# A nanobody against a prophage regulatory protein

A tyrosine on one helix is the landmark of this site on a prophage regulatory protein from Alphaproteobacteria. Around it lie hydrophobic side chains, arginines and a lysine-bearing stretch of strand and loop.

Target sequence, possibly a single domain: MQILMKTPDVCAATGMKRPTLYEHMAKGLFPRPIKLGPKLATWPQAEVARMNAARIAGKDEEEIKALVVALTSERKNCV

Starting nanobody: QVQLVETGGGLVQAGGSLRLSCAASGRAFDLLIMAWFRQAPGTEREFVALIDSGGGTHYADSVKGRFVISRDNDKNMAYLQMNSLKSEDTAIYYCGADPFGGDYEKYSPSNIDYWGQGTQVTVSS

Co-folded model of the target and the binder:
């Protein structure tokens, strides 16, 4: 079952504060959110876990960018 | 890091109009919720208007029908068109940016991660 995490949960899970999370999204180093409403950003828990795992494994910047593209593309396969 | 610079403030007679501009530096402007707040002397900073990343707008009741917020993502700009100005609109107007949003019943200064330095608007009677 896929849980959609709000910003505070993502920050807690990744160790990033809000400005850092925003900068990573802007650089393609973290997936952009799924907006559930005009003022509500969320992320699939599995994507956050995959990003953490890649960082733990020591993936370089280009590998992280490629993972972000892949995760975003995989969203179309849910349901 | 986002830097915000407001322009377009000044002195105007009641019933007049002003257009405020907010230039944003940095990447991914399209992710930001852009908002205008204002602060009169001796008061707290109060919400005026916001425009979300998809172009949806929301206004404080005191400005509905008189103010129009807009954005230009190609130029990294947000705008506040202020019409039918009243003396009660006199304040320092601040541009703010919120990259994430939240489930807010009421939008407040605590929702804003990045602030401009403000521009004075003075409405003479």
């Amino acid at each position: 079952m896929q849980i959609l995490m709000k910003t505070p949960d993502v920050c807690a899970a990744t160790g990033m504060k809000r400005p850092t999370l925003y900068e990573h999204m802007a650089k393609g180093l973290f997936p952009r959110p799924i907006k559930l409403g005009p003022k509500l950003a969320t992320w699939p828990q599995a994507e956050v876990a995959r990003m953490n795992a890649a960082r733990i494994a020591g993936k370089d910047e280009e590998e992280i960018k490629a993972l972000v593209v892949a995760l975003t593309s995989e969203r179309k396969n849910c349901v | 890091q986002v830097q915000l610079v407001e322009t377009g403030g000044g002195l105007v007679q009641a019933g007049g109009s002003l257009r405020l501009s907010c230039a944003a530096s940095g990447r991914a402007f399209d992710l930001l919720i852009m908002a205008w707040f204002r602060q009169a002397p001796g008061t707290e900073r109060e919400f005026v208007a916001l425009i979300d990343s998809g172009g949806g707008t929301h206004y404080a009741d005191s400005v509905k029908g008189r103010f129009v917020i807009s954005r230009d993502n190609d130029k990294n700009m947000a705008y506040l068109q202020m019409n039918s100005l009243k003396s009660e609109d006199t304040a320092i107007y601040y541009c703010g940016a919120d990259p994430f949003g939240g489930d807010y019943e009421k939008y407040s200064p605590s929702n804003i991660d990045y602030w401009g330095q403000g521009t004075q608007v003075t409405v003479s009677s």

All structures and binding changes described here are computational predictions, unconfirmed by measurement. Numbering is sequential along each chain rather than by an antibody scheme.

At the start, the binder's CDR1 lies against that tyrosine, target Y22, while CDR2 meets target P38. In CDR3, F100 sits among target T7, R18, L21, Y22, M25 and W43, and D98 and D113 form salt bridges with target R18. Each variant is made from, and compared with, the best design so far, called the template. Mutations always refer to the binder.

## L32Y and Y114V

This variant is a poorer predicted binder, and the template stays. L32 in CDR1 rests against target Y22, and Y114 in CDR3 grazes target P19 and Y22. The variant cannot be placed reliably, so the fault cannot be assigned to either mutation.

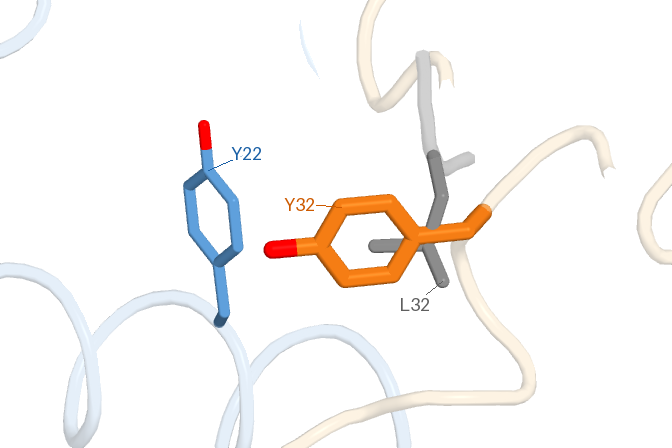
L32Y beside target Y22, with the old side chain gray, the new one orange and target residues blue. The close-ups each come from a single predicted structure, whose polar contacts are dashed; the text goes by what most predictions agree on, which may be fewer bonds.

## S53W and F100L

The pair is predicted to be beneficial and enters the template. In CDR2, serine only brushes target K35, whereas tryptophan spreads across K35, P38, K39, L40 and A41. L100 retains the phenylalanine's contacts with target T7, L21, M25 and W43, but gives up R18, Y22 and the backbone hydrogen bond to A41. Binder D30 also gains a salt bridge with target K35. The broad indole surface may help, though neither mutation is tested alone.

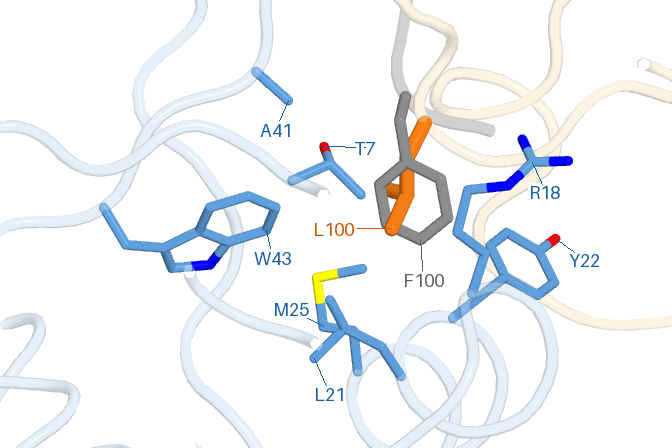
F100L among target T7, R18, L21, Y22, M25, A41 and W43.

## A28Y and P99D

These mutations are predicted to be strongly deleterious and are discarded. Both sites touch target Y22, A28 from CDR1 and P99 from CDR3. No dependable binding geometry emerges, but tyrosine may crowd the first, and aspartate brings charge against an aromatic ring.

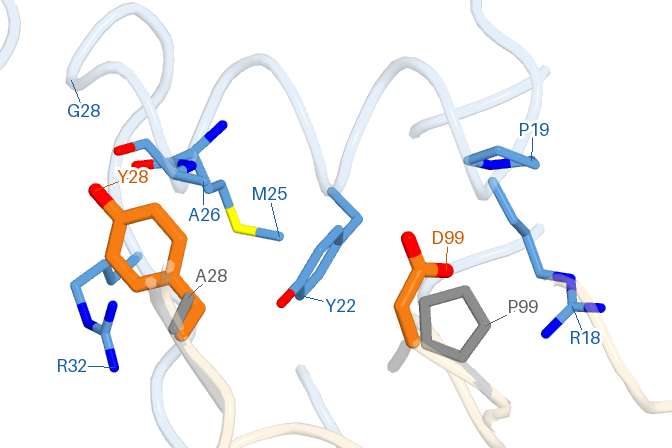
A28Y and P99D overlaid on the template's pose, near target R18, Y22 and A26.

## A28R and F29Y

The result is a much poorer predicted binder, leaving the template unchanged. A28 nestles against target Y22 and A26, while F29 hardly reaches Y22. The variant's placement is uncertain; a long, charged arginine may suit this nonpolar patch badly.

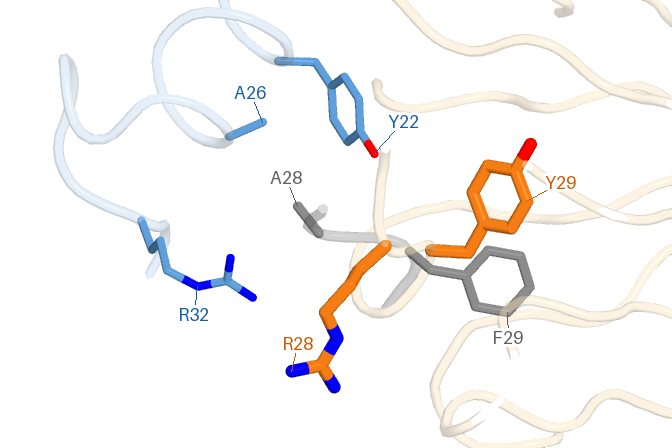
A28R and F29Y overlaid on the template's pose, near target Y22, A26 and R32.

## W53Q and Y114I

Together these are predicted to be neutral, so the template is kept. Glutamine only skims target P38 and K39, and I114 retains target Y22 but loses P19 and a hydrogen bond to E23. A new salt bridge from binder D103 to target K39 may compensate. Tryptophan at 53 is apparently dispensable in this setting.

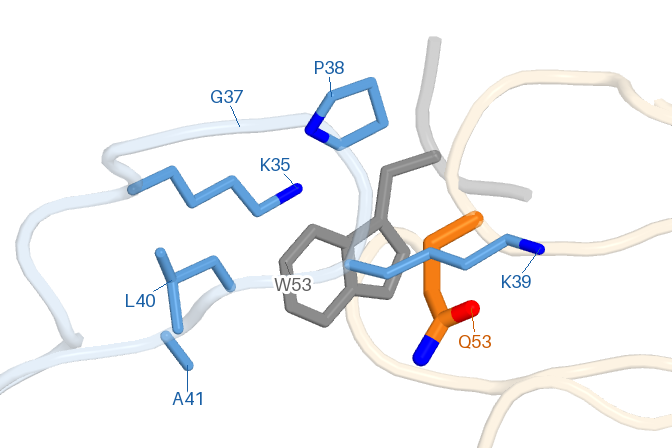
W53Q beside the target segment from K35 to A41.

## L31A and L32P

This CDR1 pair is predicted to be very harmful and is dropped. L31 touches target Y22, M25, R32 and P33, and L32 also meets Y22. The variant has no trustworthy pose. Alanine removes hydrophobic surface and proline restricts the backbone, either of which could unsettle the loop.

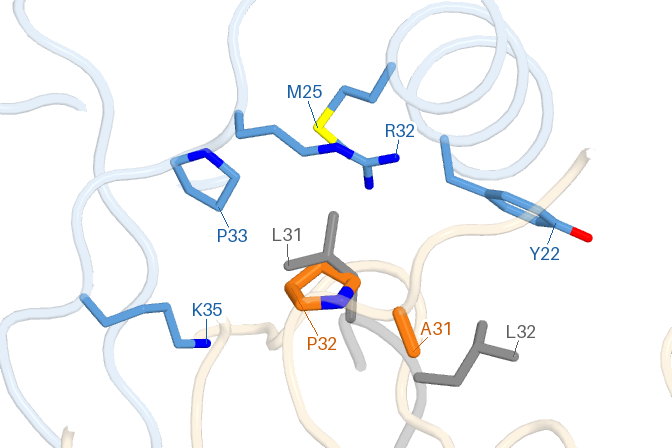
L31A and L32P near target Y22, M25, R32 and P33.

## A28P and L32F

A poorer predicted binder results, and the template stands. Both new side chains still meet target Y22, but proline, which has no amide hydrogen, loses the backbone hydrogen bond to it. Binder R27's bond to target A26 and D30's salt bridge to target K35 also disappear, suggesting that CDR1 sits less well.

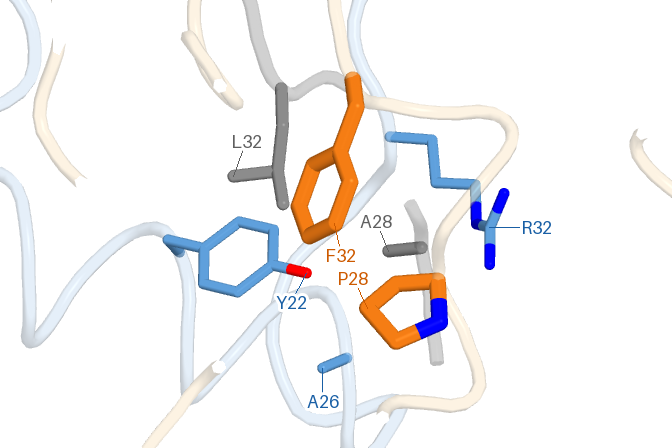
A28P and L32F near target Y22, A26 and R32.

## F29Y and L31P

The combination is predicted to be strongly deleterious and is set aside. F29 has little target contact, whereas L31 spans target Y22, M25, R32 and P33. Proline might distort CDR1, but the variant cannot be positioned with confidence, and F29Y may contribute.

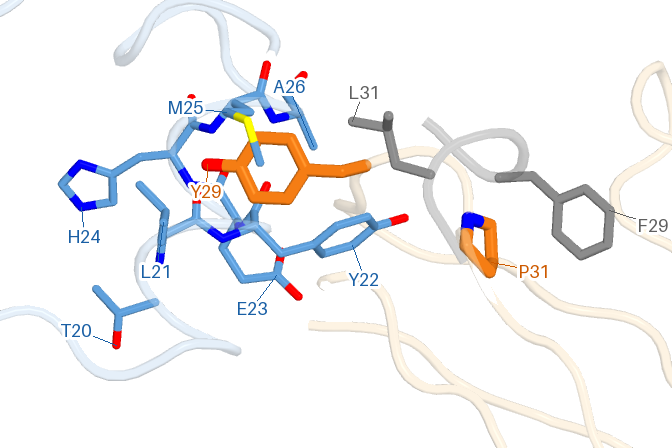
L31P and F29Y overlaid on the template's pose, along the target stretch from T20 to A26.

## A28G and W53S

This variant is a far poorer predicted binder and is not retained. Glycine removes the methyl group beside target Y22 and A26, while serine removes the ring covering target K35 and P38 through A41. No reliable complex is obtained. Shrinking both side chains may cost too much surface at once.

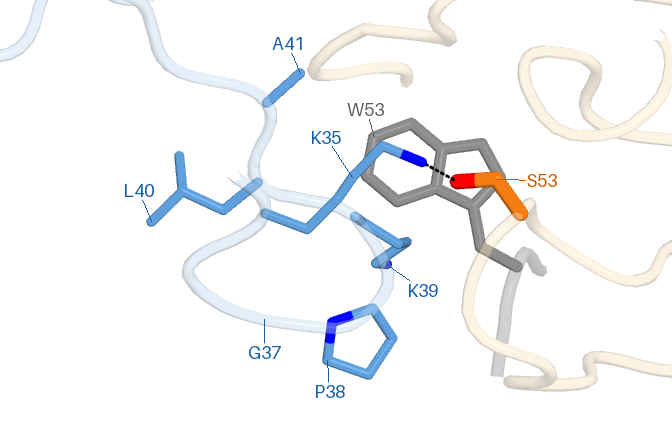
W53S beside target K35 and G37 through A41.

## D52W and N111Q

These mutations are predicted to be harmless, but bring no gain and are not adopted. In CDR2, tryptophan touches target K39 as aspartate does, and in CDR3, position 111 stays at the fringe of target R18. Binder W53 adds a hydrogen bond to the backbone of target P38, without evident benefit.

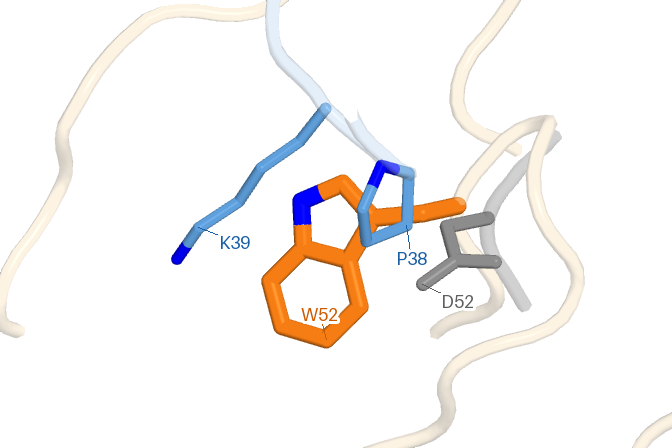
D52W beside target P38 and K39.

## A28S and D30N

The pair is predicted to be very harmful, and the template holds. D30 forms salt bridges with target R32 and K35, which neutral asparagine cannot reproduce, and serine adds polarity beside target Y22 and A26. Lost charge pairing is a plausible cause, although the variant's pose is unresolved.

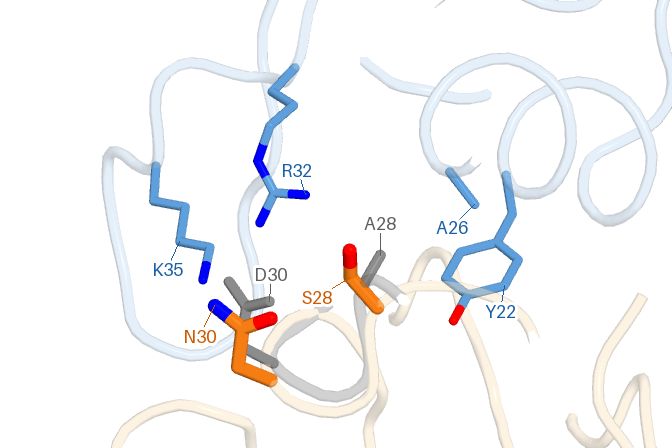
A28S and D30N overlaid on the template's pose, near target Y22, A26, R32 and K35.

## A28L and P99F

This variant is a better predicted binder and becomes the template. L28 loses the backbone hydrogen bond to target Y22, but touches Y22 and A26 and now reaches M25. F99 preserves the proline's contact with target Y22 and backbone bond to R18. Binder L31 and L32 withdraw from target Y22, and L31 from M25, while W53 and G102 gain backbone bonds to target P38 and K39, respectively. The new hydrophobic side chains may jointly cover the helix better.

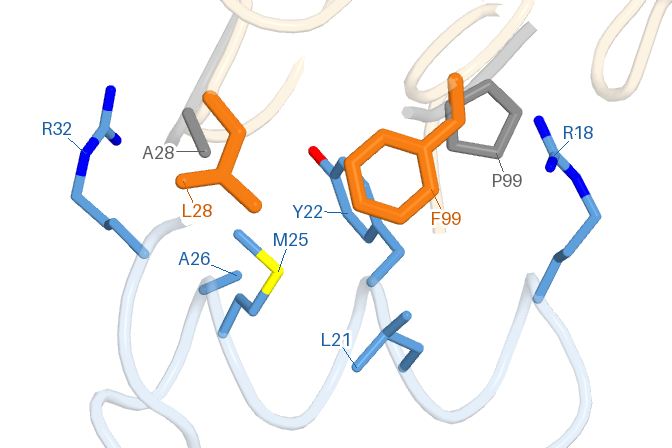
A28L and P99F near target R18, Y22, M25 and A26.

## L31D and W53V

These changes are predicted to be strongly deleterious and are rejected. L31 now lies against target R32 and P33, and W53 covers target K35 and P38 through A41. The variant finds no convincing pose. Both replacements reduce nonpolar surface, and any attraction between aspartate and target R32 appears insufficient.

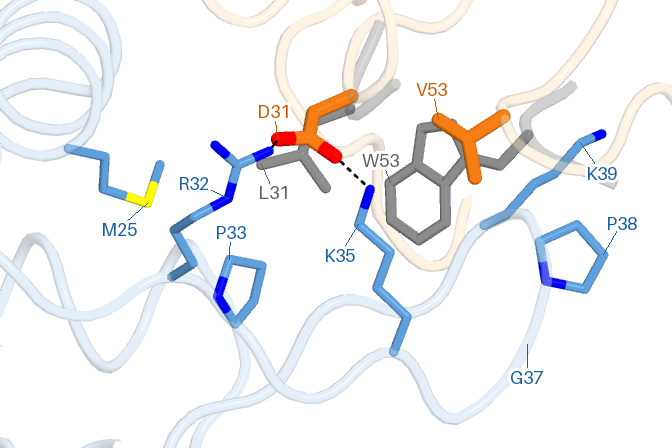
W53V and L31D near target R32, P33, K35, P38 and K39.

## R27N and D52Y

The pair is predicted to be helpful and is carried forward. N27 in CDR1 keeps a hydrogen bond to the backbone of target A26, while its own backbone bonds to target R32 instead of Y22. Y52 meets target P38 and K39, as aspartate does, and binder W53 gains bonds to the backbone of target G37 and P38. Removing a positive charge near basic target residues may help, as may laying a ring against proline.

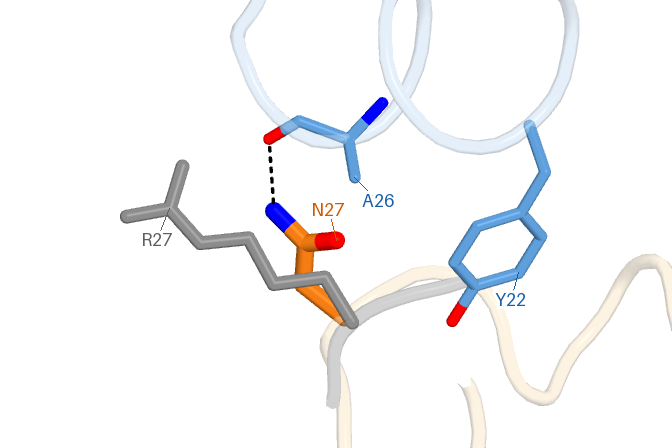
R27N near target Y22 and A26.

## L50Y and G54D

These CDR2 mutations are predicted to be beneficial and join the template. Position 50 has no persistent target contact before or after, while D54 settles against target P38, which glycine scarcely reaches. Binder L100 regains target A41 and G102 its backbone bond to target K39, though W53 loses its newly gained bonds. An acid may suit this lysine-rich region, but D54 shows no salt bridge, and Y50 could act indirectly.

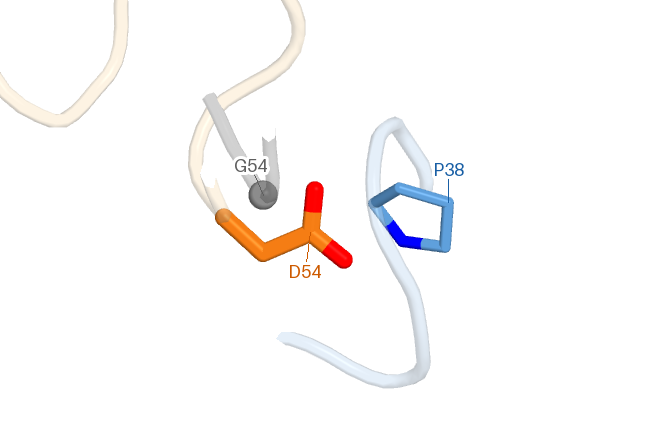
G54D beside target P38.

## W53F and L100E

The variant is a much poorer predicted binder and is discarded. F53 preserves the tryptophan's contacts except target A41. E100 hydrogen-bonds to target T7 and touches R18, but abandons L21, A41 and W43. Placing a charge at this hydrophobic site seems the likelier cost.

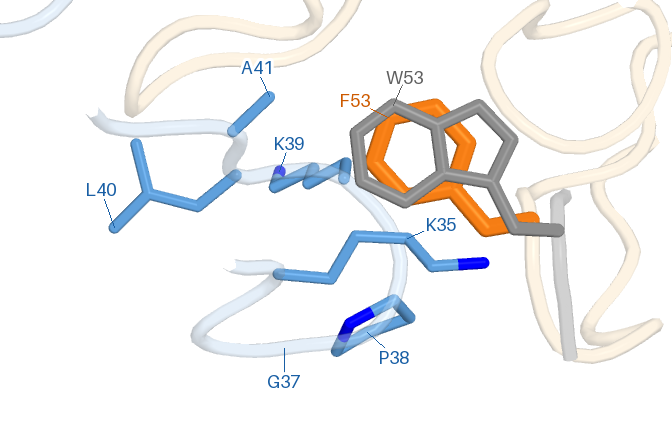
W53F beside target K35 and G37 through A41.

## D103E and Y114H

This CDR3 pair is predicted to be very harmful, so the template remains. E103 keeps the salt bridge to target K6, H114 loses the tyrosine's faint contacts with target P19 and Y22, and binder L100 loses target A41. Such modest changes do not explain the size of the predicted loss.

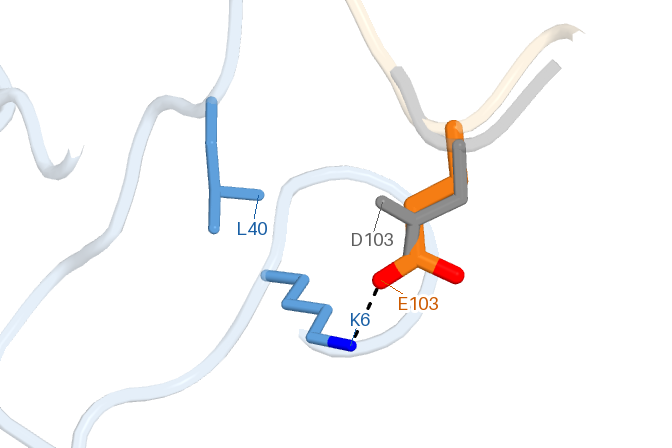
D103E near target K6 and L40.

## L100E and G102Q

The mutations are predicted to be strongly deleterious and are not kept. E100 forms a salt bridge with target R18 and a hydrogen bond to T7, yet again leaves L21, A41 and W43. Q102 loses the backbone bond to target K39, and binder D103 its salt bridge with target K6. Both E100 variants suggest that polar bonds cannot replace the leucine's packing, although each carries a second mutation.

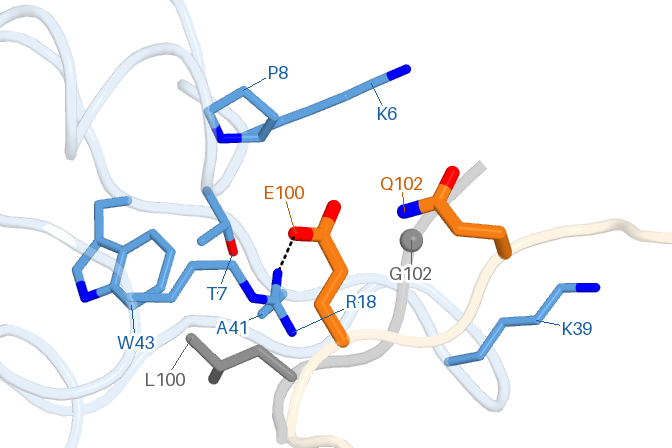
L100E and G102Q near target T7, R18, K39, A41 and W43.

## The final design

The best design carries R27N, A28L, L50Y, D52Y, S53W, G54D, P99F and F100L. It is a far better predicted binder than the start, with a confidently modelled interface.

Final sequence: QVQLVETGGGLVQAGGSLRLSCAASGNLFDLLIMAWFRQAPGTEREFVAYIYWDGGTHYADSVKGRFVISRDNDKNMAYLQMNSLKSEDTAIYYCGADFLGGDYEKYSPSNIDYWGQGTQVTVSS

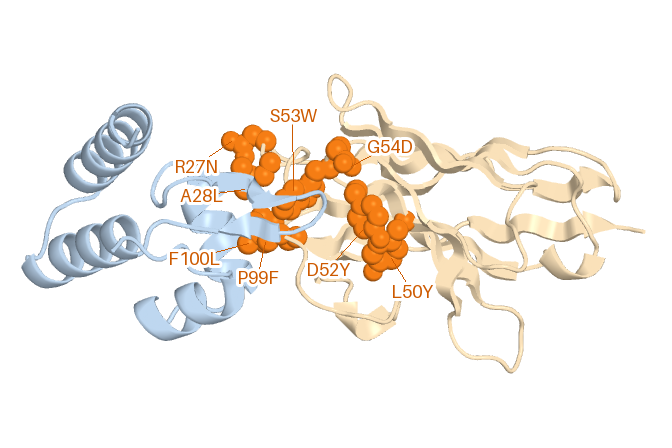
The final complex, with the target pale blue, the binder pale orange and side chains that differ from the start as orange spheres.

## What the target wants

The predictions favor hydrophobic coverage of the target helix: binder L28 against Y22, M25 and A26, F99 against Y22, and L100 among T7, L21, A41 and W43. Binder L31 extends this coverage to target R32 and P33. Around target P38 and K39, they favor aromatic binder residues at 52 and 53, with aspartate at 54, although one variant tolerates glutamine at 53.

Acidic binder residues meet the surrounding positive charges: D30 pairs with target R32 and K35, D98 and D113 with R18, and D103 with K6. Binder N27 and G102 hydrogen-bond to the target backbone.

The predictions disfavor glutamate at binder position 100, proline at 28, 31 or 32, replacing L31 with a smaller side chain, and neutralizing D30. At 28, leucine is the only replacement tried that appears in an improved variant. Because all mutations come in pairs, these preferences are inferences from combinations.